# Mutating a minibinder against a Rhizobiaceae HNH domain protein

The target was an HNH domain-containing protein from Rhizobiaceae, possibly a single domain of it. Its binding site combined arginine-rich helices with loops, and offered nonpolar patches of leucine, proline and aromatic side chains among the positive charges.

Target sequence: MRNSRKIKKLRNKAAQGQQWHCYYCREPMWDEDPRAFGERFSLSLGEALRYRCTAEHLHERGKAGADVERNVVAACRYCNRTRHRAKRPRDAASYAKHVRSRMEGGRWHPFRLRRQPDL

Starting 79-residue minibinder: GAEEMKQIYKKYKEKIQNAKTVSEALKLHFEATDAFDGFFGLSDELADLADAYVIKITPVFDKRWAILDAEAKARGLFQ

Here is the predicted structure of the unmutated complex.
């Protein structure tokens, strides 16, 4: 059994270094308060659930991947789950390019955040 | 493909509408979106359709969750 406390600690450290923005799509993420997130970005609770912060392994577990700091980043649930649905997931760098290209076309998140006017 | 996603939608809509607790509704919503996410690696067309079903089922979850949340708050008020 994997130690869920270790993985959550690694995720949180990564998320803090990423200012709680997804490693791939660069959108904000939430950890424990999806309602506050939804109010901030004009999403319903169900819509906000796709932006939950998750632990993302850059290298797949069971191959070269491990539960170590250099291999764990923070990614939103949508980006994390979508990458790992394929039988042969894209490597992290290629996937990041793919996600950002789709974001530019407005064809990535089914529930887009309402824009903040600036920072 | 598309017919399979339609059946997944019908199944989870019914299950969510009959959920008895906020925890059950949340679990079912995650299960439904996980099932639709399974189509993303197949083609862009199927990925777009899966996204459409996620959009379609999300208000079903929001409605049921709100009912269950209100009921839980009412029980807490009388305890």

All structures and effects described here were computed, and none was tested experimentally.

The binder used its second and third helices. Helix 2 faced target Leu49, Arg50, Arg77, Tyr78 and Arg81, while helix 3 ran from target Arg102 and Arg107, past Pro110 and Phe111, to Leu45 and Arg35. Each mutant was made from the running best, initially the starting design.

## Asp34Leu/Trp65Tyr

Binding was modelled for Asp34Leu/Trp65Tyr, which hurt it. Binder Asp34 had formed salt bridges with target Arg77 and Arg81, and Trp65 had rested against target Arg35 and Leu45. The mutant could not be placed reliably. Losing the charge was a plausible cause, though the smaller ring may also have mattered.

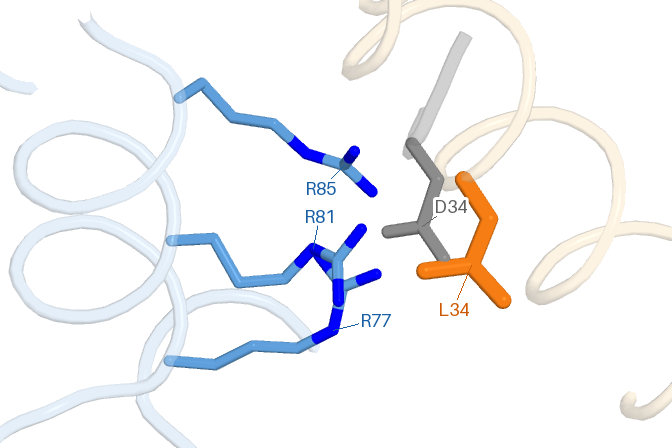
Asp34Leu beside target Arg77, Arg81 and Arg85, with the old side chain gray, the new one orange and target residues blue. Only one of the repeated predictions is pictured each time, with dashes for its possible hydrogen bonds; only those that persist from model to model count as bonds in the text.

## His29Tyr/Ile55Leu

The binder bearing His29Tyr/Ile55Leu was predicted to engage the target less tightly than the running best. Binder His29 had grazed target Gly46 and Leu49, while Ile55 lay against target Pro110 and Phe111. Leucine's different branching may have suited that loop poorly, but no dependable complex emerged to show it.

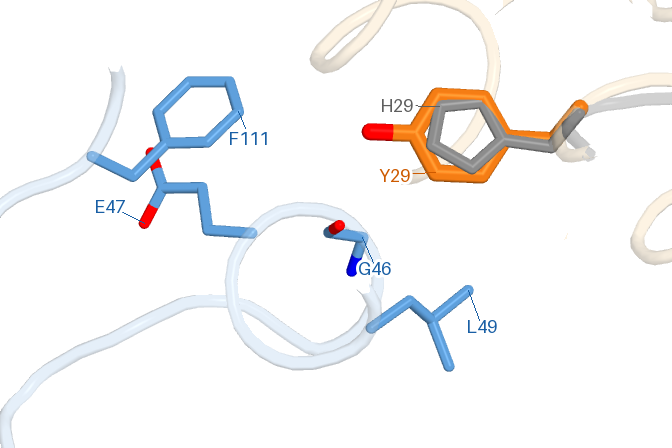
His29Tyr, overlaid on the earlier pose, near target Gly46, Glu47, Leu49 and Phe111.

## Asp34Trp/Thr58Leu

The Asp34Trp/Thr58Leu mutant, set against the running best, was a weaker predicted binder. It again removed the carboxylate facing target Arg77 and Arg81, and it enlarged a side chain lying against target Gly46, Glu47 and Phe111. Its placement was uncertain, leaving lost charge and crowding both possible.

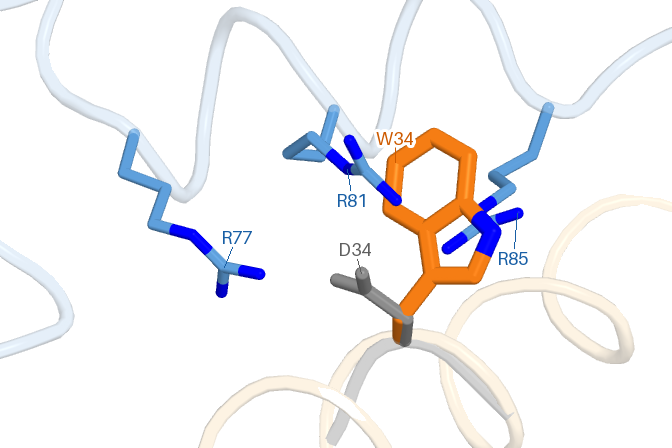
Asp34Trp, overlaid on the earlier pose, near target Arg77, Arg81 and Arg85.

## Asp69Met

Asp69Met brought essentially no change in predicted binding and was not kept. The salt bridge to target Arg35 disappeared, and methionine found no steady partner. That arginine also lost its contact with binder Trp65 and its proximity to Lys73, so relief of repulsion may have offset the losses.

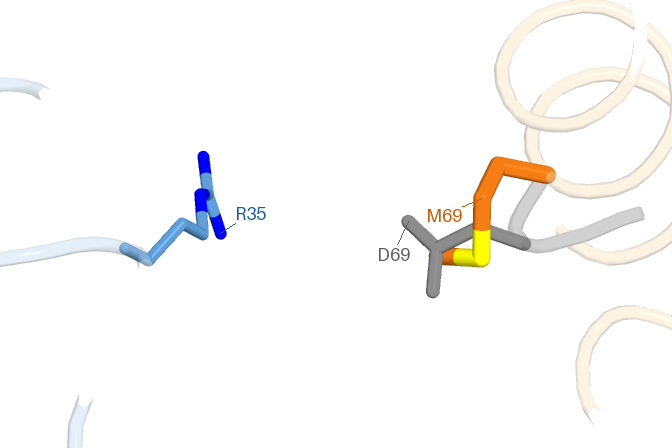
Asp69Met and target Arg35.

## Asp37Trp/Lys73Glu

Introduced into the binder, Asp37Trp/Lys73Glu compromised the computed affinity. Lys73Glu removed a positive charge near target Arg35, favorable in principle, but Asp37Trp replaced the salt bridge to target Arg50 with a bulky ring. That bulk may have been hard to accommodate, although the mutant gave no trustworthy geometry.

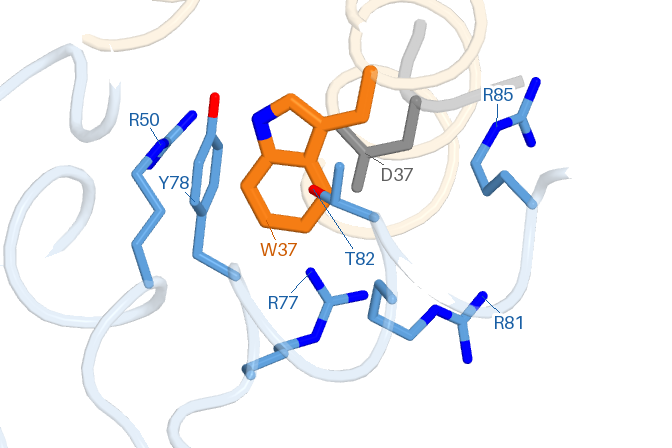
Asp37Trp among target Arg50, Arg77, Tyr78, Arg81, Thr82 and Arg85.

## Phe40Met

Engineered into the running best, Phe40Met tightened predicted binding and was carried forward. The phenylalanine on helix 2 had leaned on target Tyr78, whereas methionine only brushed Tyr78, Thr82 and Arg85. Binder Asp37 gained a backbone hydrogen bond to target Arg85, suggesting that a more flexible side chain let the helix settle better.

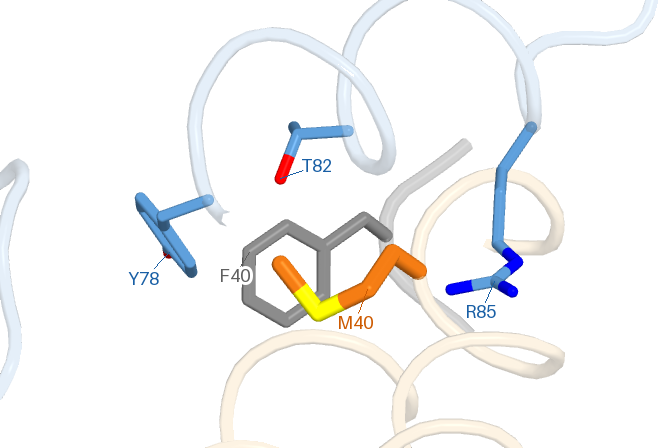
Phe40Met beside target Tyr78, Thr82 and Arg85.

## Leu26Ile/Asp51Asn

Binding was computed for Leu26Ile/Asp51Asn, which helped, and both mutations joined the running best. Binder residue 26 stayed against target Leu49. Residue 51, now neutral, exchanged a hydrogen bond to target Tyr78 for contact with Pro110, and binder Asp37 lost its contacts with target Arg85. These shifts did not readily explain the gain, and neither mutation was isolated.

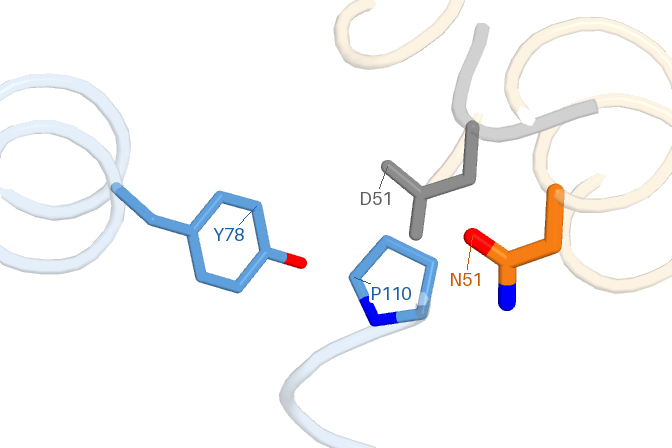
Asp51Asn beside target Tyr78 and Pro110.

## Phe30Glu/Thr33Ser

The binder bearing Phe30Glu/Thr33Ser was predicted to engage the target about as tightly as the running best, which stood. Binder Phe30 had covered target Leu49 and Arg77; glutamate gave up the leucine but formed salt bridges with Arg52 and Arg77. Binder Ser33 hydrogen-bonded to target Arg50, which threonine had scarcely reached. The new polar bonds may only have repaid the cost of desolvation and lost packing.

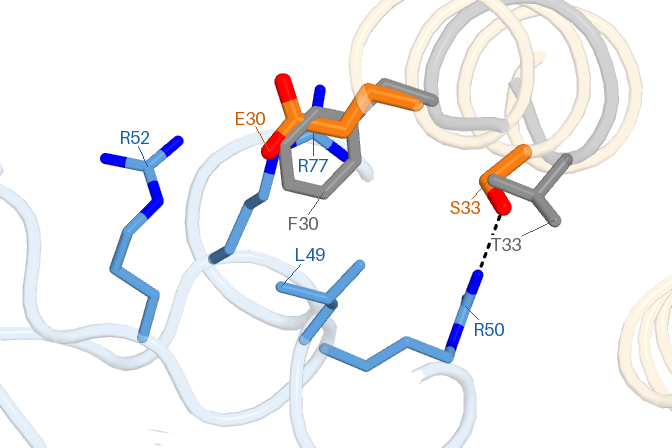
Phe30Glu/Thr33Ser with target Leu49, Arg50, Arg52 and Arg77.

## Phe61Arg

The Phe61Arg mutant was a far weaker predicted binder than the running best. The ring on helix 3 had sat on target Leu45, Gly46 and Leu49, and with arginine no convincing complex formed. A charged group probably suited this nonpolar patch badly, especially on an already positive target.

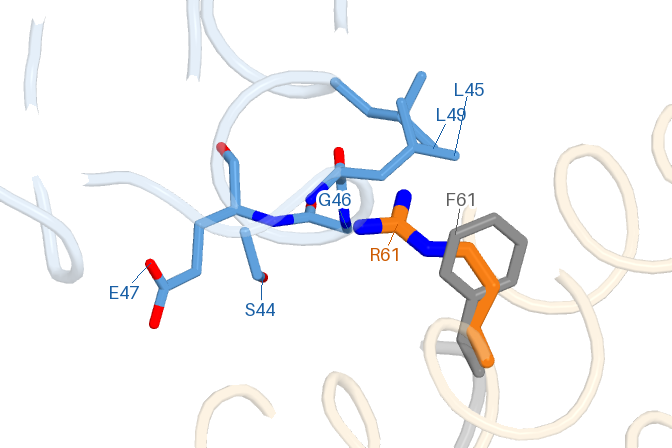
Phe61Arg, overlaid on the earlier pose, near target Ser44, Leu45, Gly46, Glu47 and Leu49.

## Phe30Ile/Asp37Lys

Phe30Ile/Asp37Lys made a far worse binder in the prediction. It shrank the side chain covering target Leu49 and Arg77 and reversed the charge paired with target Arg50. Repulsion of the lysine seemed likely, but the binding mode was unresolved and isoleucine could have contributed.

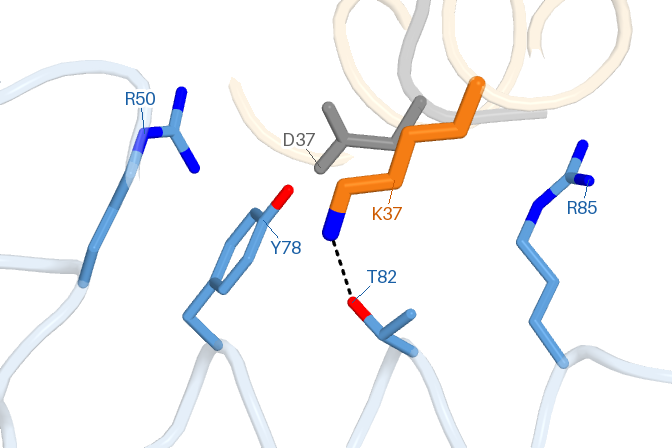
Asp37Lys near target Arg50, Tyr78, Thr82 and Arg85.

## His29Tyr/Trp65Tyr

Introduced together, His29Tyr/Trp65Tyr roughly conserved the modelled affinity and were not retained. Binder Tyr29 made fuller contact with target Gly46 and Leu49 than histidine had, and hydrogen-bonded to the Gly46 backbone. Binder Tyr65 kept target Leu45 but lost Arg35, and binder Thr58 lost target Glu47. Gains and losses may have cancelled.

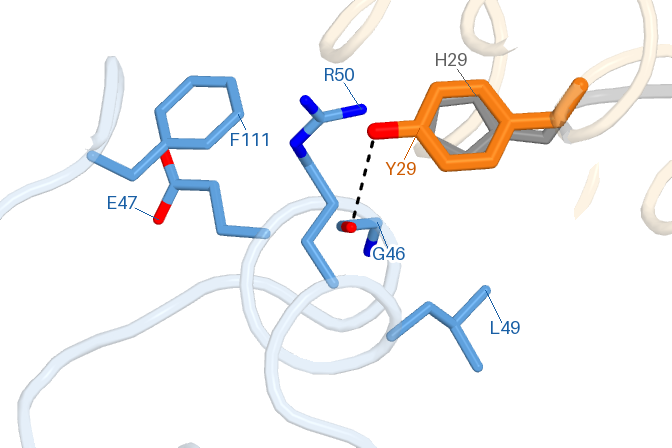
His29Tyr with target Gly46, Glu47, Leu49, Arg50 and Phe111.

## Phe30Leu/Asp37Ala

Engineered into the running best, Phe30Leu/Asp37Ala greatly tightened predicted binding, and both were carried forward. Binder Leu30 kept target Arg77 but released Leu49, while Ala37 met target Tyr78 in place of the salt bridge to Arg50.

Elsewhere, binder Met40 reached target Trp108, Asn51 hydrogen-bonded to that residue's backbone, and His29 closed on target Gly46. Binder Ile55 and Thr58 left target Phe111. Smaller side chains on helix 2 may have allowed a better overall seating, though the credit belonged to the pair.

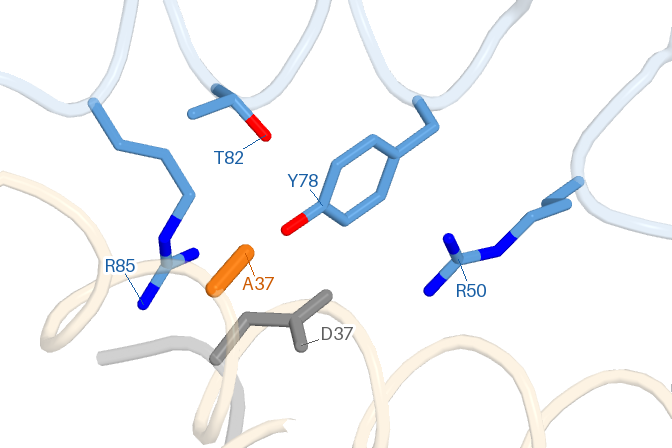
Asp37Ala near target Arg50, Tyr78, Thr82 and Arg85.

## Asp34Gln/Ile55Phe

Binding was modelled for Asp34Gln/Ile55Phe, which hurt it severely. Binder Asp34 had bridged target Arg77 and Arg81 and made a backbone hydrogen bond with Arg85, while binder Ile55 touched target Pro110. Glutamine lacked the charge and phenylalanine may have crowded the loop, but there was no reliable structure to confirm either cause.

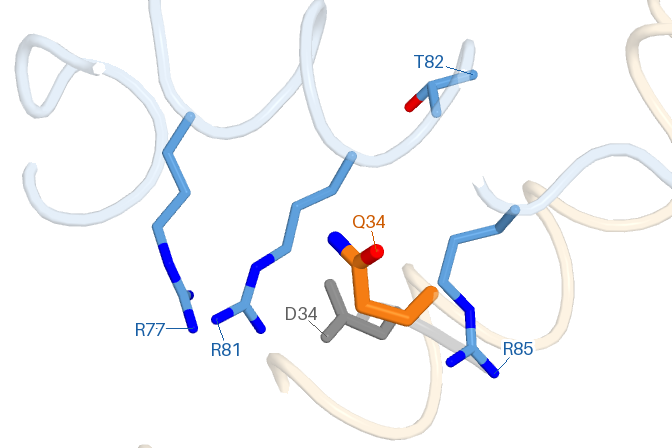
Asp34Gln with target Arg77, Arg81, Thr82 and Arg85.

## His29Asp/Leu30Ser

The binder bearing His29Asp/Leu30Ser was predicted to hold the target less tightly than the running best. Asp29 traded target Gly46 for a salt bridge to Arg50, and Ser30 hydrogen-bonded to target Arg77 where leucine had packed. Binder Ile26 lost target Leu49, and Ala37 shifted from target Tyr78 to Arg85. Although binder Met40 and Asn51 also gained target Thr82 and Tyr78, respectively, the new contacts apparently did not replace the lost packing.

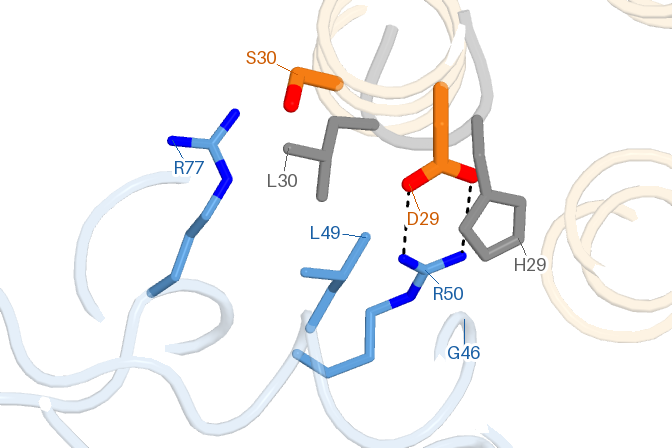
His29Asp/Leu30Ser with target Gly46, Leu49, Arg50 and Arg77.

## Ala47Ser

The Ala47Ser mutant was a roughly equivalent predicted binder and was not adopted. Alanine on helix 3 had skimmed target Arg102, and serine added a hydrogen bond to it, perhaps worth little more than the bonds to water it replaced.

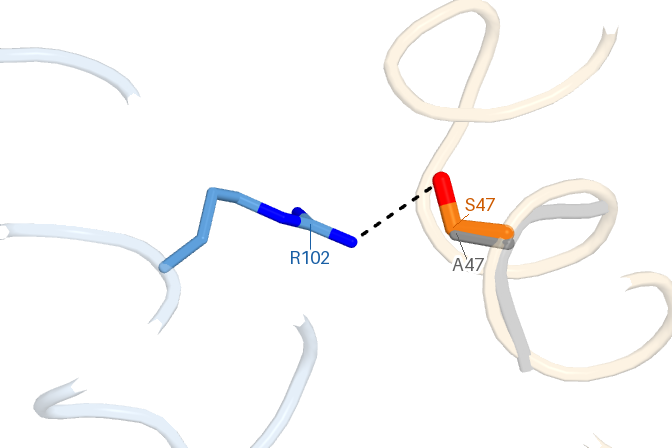
Ala47Ser and target Arg102.

## Gly38Ser/Phe61Tyr

Gly38Ser/Phe61Tyr gave a far worse computed binder. Serine added a side chain close to target Arg85, and tyrosine added a hydroxyl at the patch formed by target Leu45, Gly46 and Leu49. No clear binding mode remained, and either addition could have disrupted a close fit.

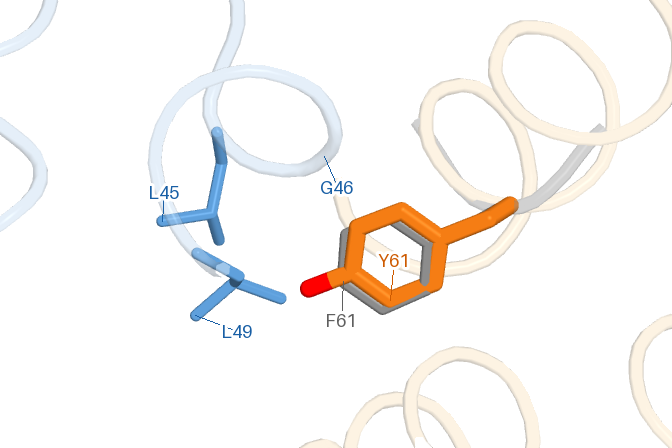
Phe61Tyr, overlaid on the earlier pose, near target Leu45, Gly46 and Leu49.

## Asp62His/Asp69Tyr

Introduced into the binder, Asp62His/Asp69Tyr badly compromised predicted affinity and left the complex ill defined. Binder Asp62 had hydrogen-bonded to target Ser44 and the Gly46 backbone, and Asp69 had paired with target Arg35. Since position 69 had tolerated methionine, Asp62His was the likelier cause, though it was not isolated.

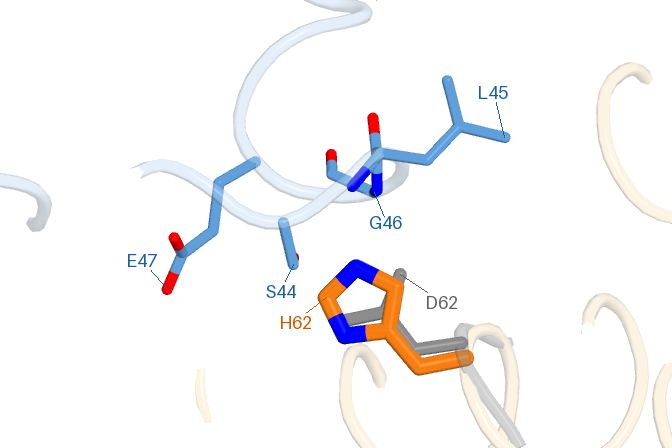
Asp62His, overlaid on the earlier pose, near target Ser44, Leu45, Gly46 and Glu47.

## His29Tyr

Engineered alone into the running best, His29Tyr preserved predicted binding and was not kept. Tyrosine retained histidine's hydrogen bond and packing with target Gly46 and added Leu49, while binder Thr58 switched from target Glu47 to Phe111. Either ring appeared adequate here.

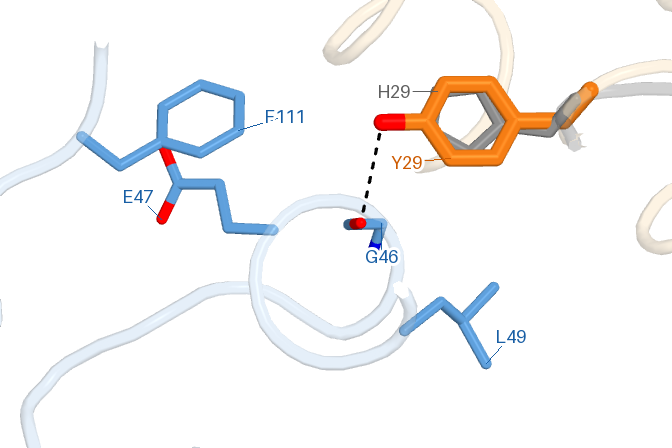
His29Tyr near target Gly46, Glu47, Leu49 and Phe111.

## The final design and what the target wanted

The overall best carried Leu26Ile/Phe30Leu/Asp37Ala/Phe40Met/Asp51Asn and was predicted to bind far better than the start, with a confidently modelled interface.

Final sequence: GAEEMKQIYKKYKEKIQNAKTVSEAIKLHLEATDAFAGFMGLSDELADLANAYVIKITPVFDKRWAILDAEAKARGLFQ

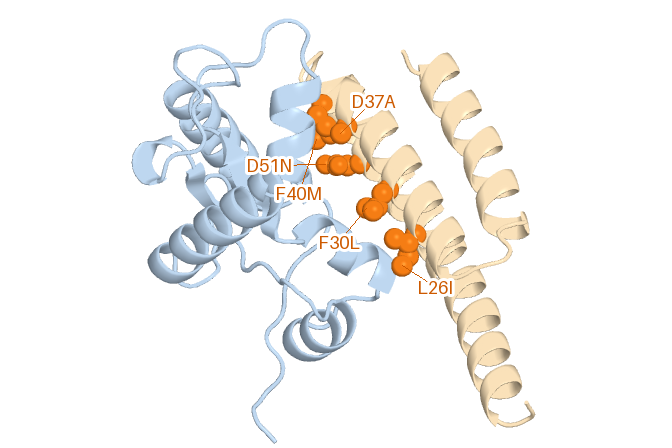
The final complex, with the target pale blue, the binder pale orange and side chains differing from the start as orange spheres.

On binder helix 3, the predictions favored phenylalanine at 61 against target Leu45, Gly46 and Leu49. Paired mutations also supported aspartate at 62 for target Ser44 and Gly46, asparagine at 51 and isoleucine at 55 along the target's Trp108–Pro110 loop, and a compact threonine at 58.

On binder helix 2, they favored flexible methionine at 40 and, again from pairs, aspartate at 34 for target Arg77 and Arg81, a small alanine at 37, and aliphatic side chains at 26 and 30.

The predictions argued against arginine at 61 and, less directly, against bulk or positive charge at 37 and removal of the acids at 34 or 62. Extra polar bonds from 29, 30, 33 or 47 brought no net predicted gain. Despite its many arginines, this target appeared to favor a few well-placed acids amid closely fitting nonpolar side chains.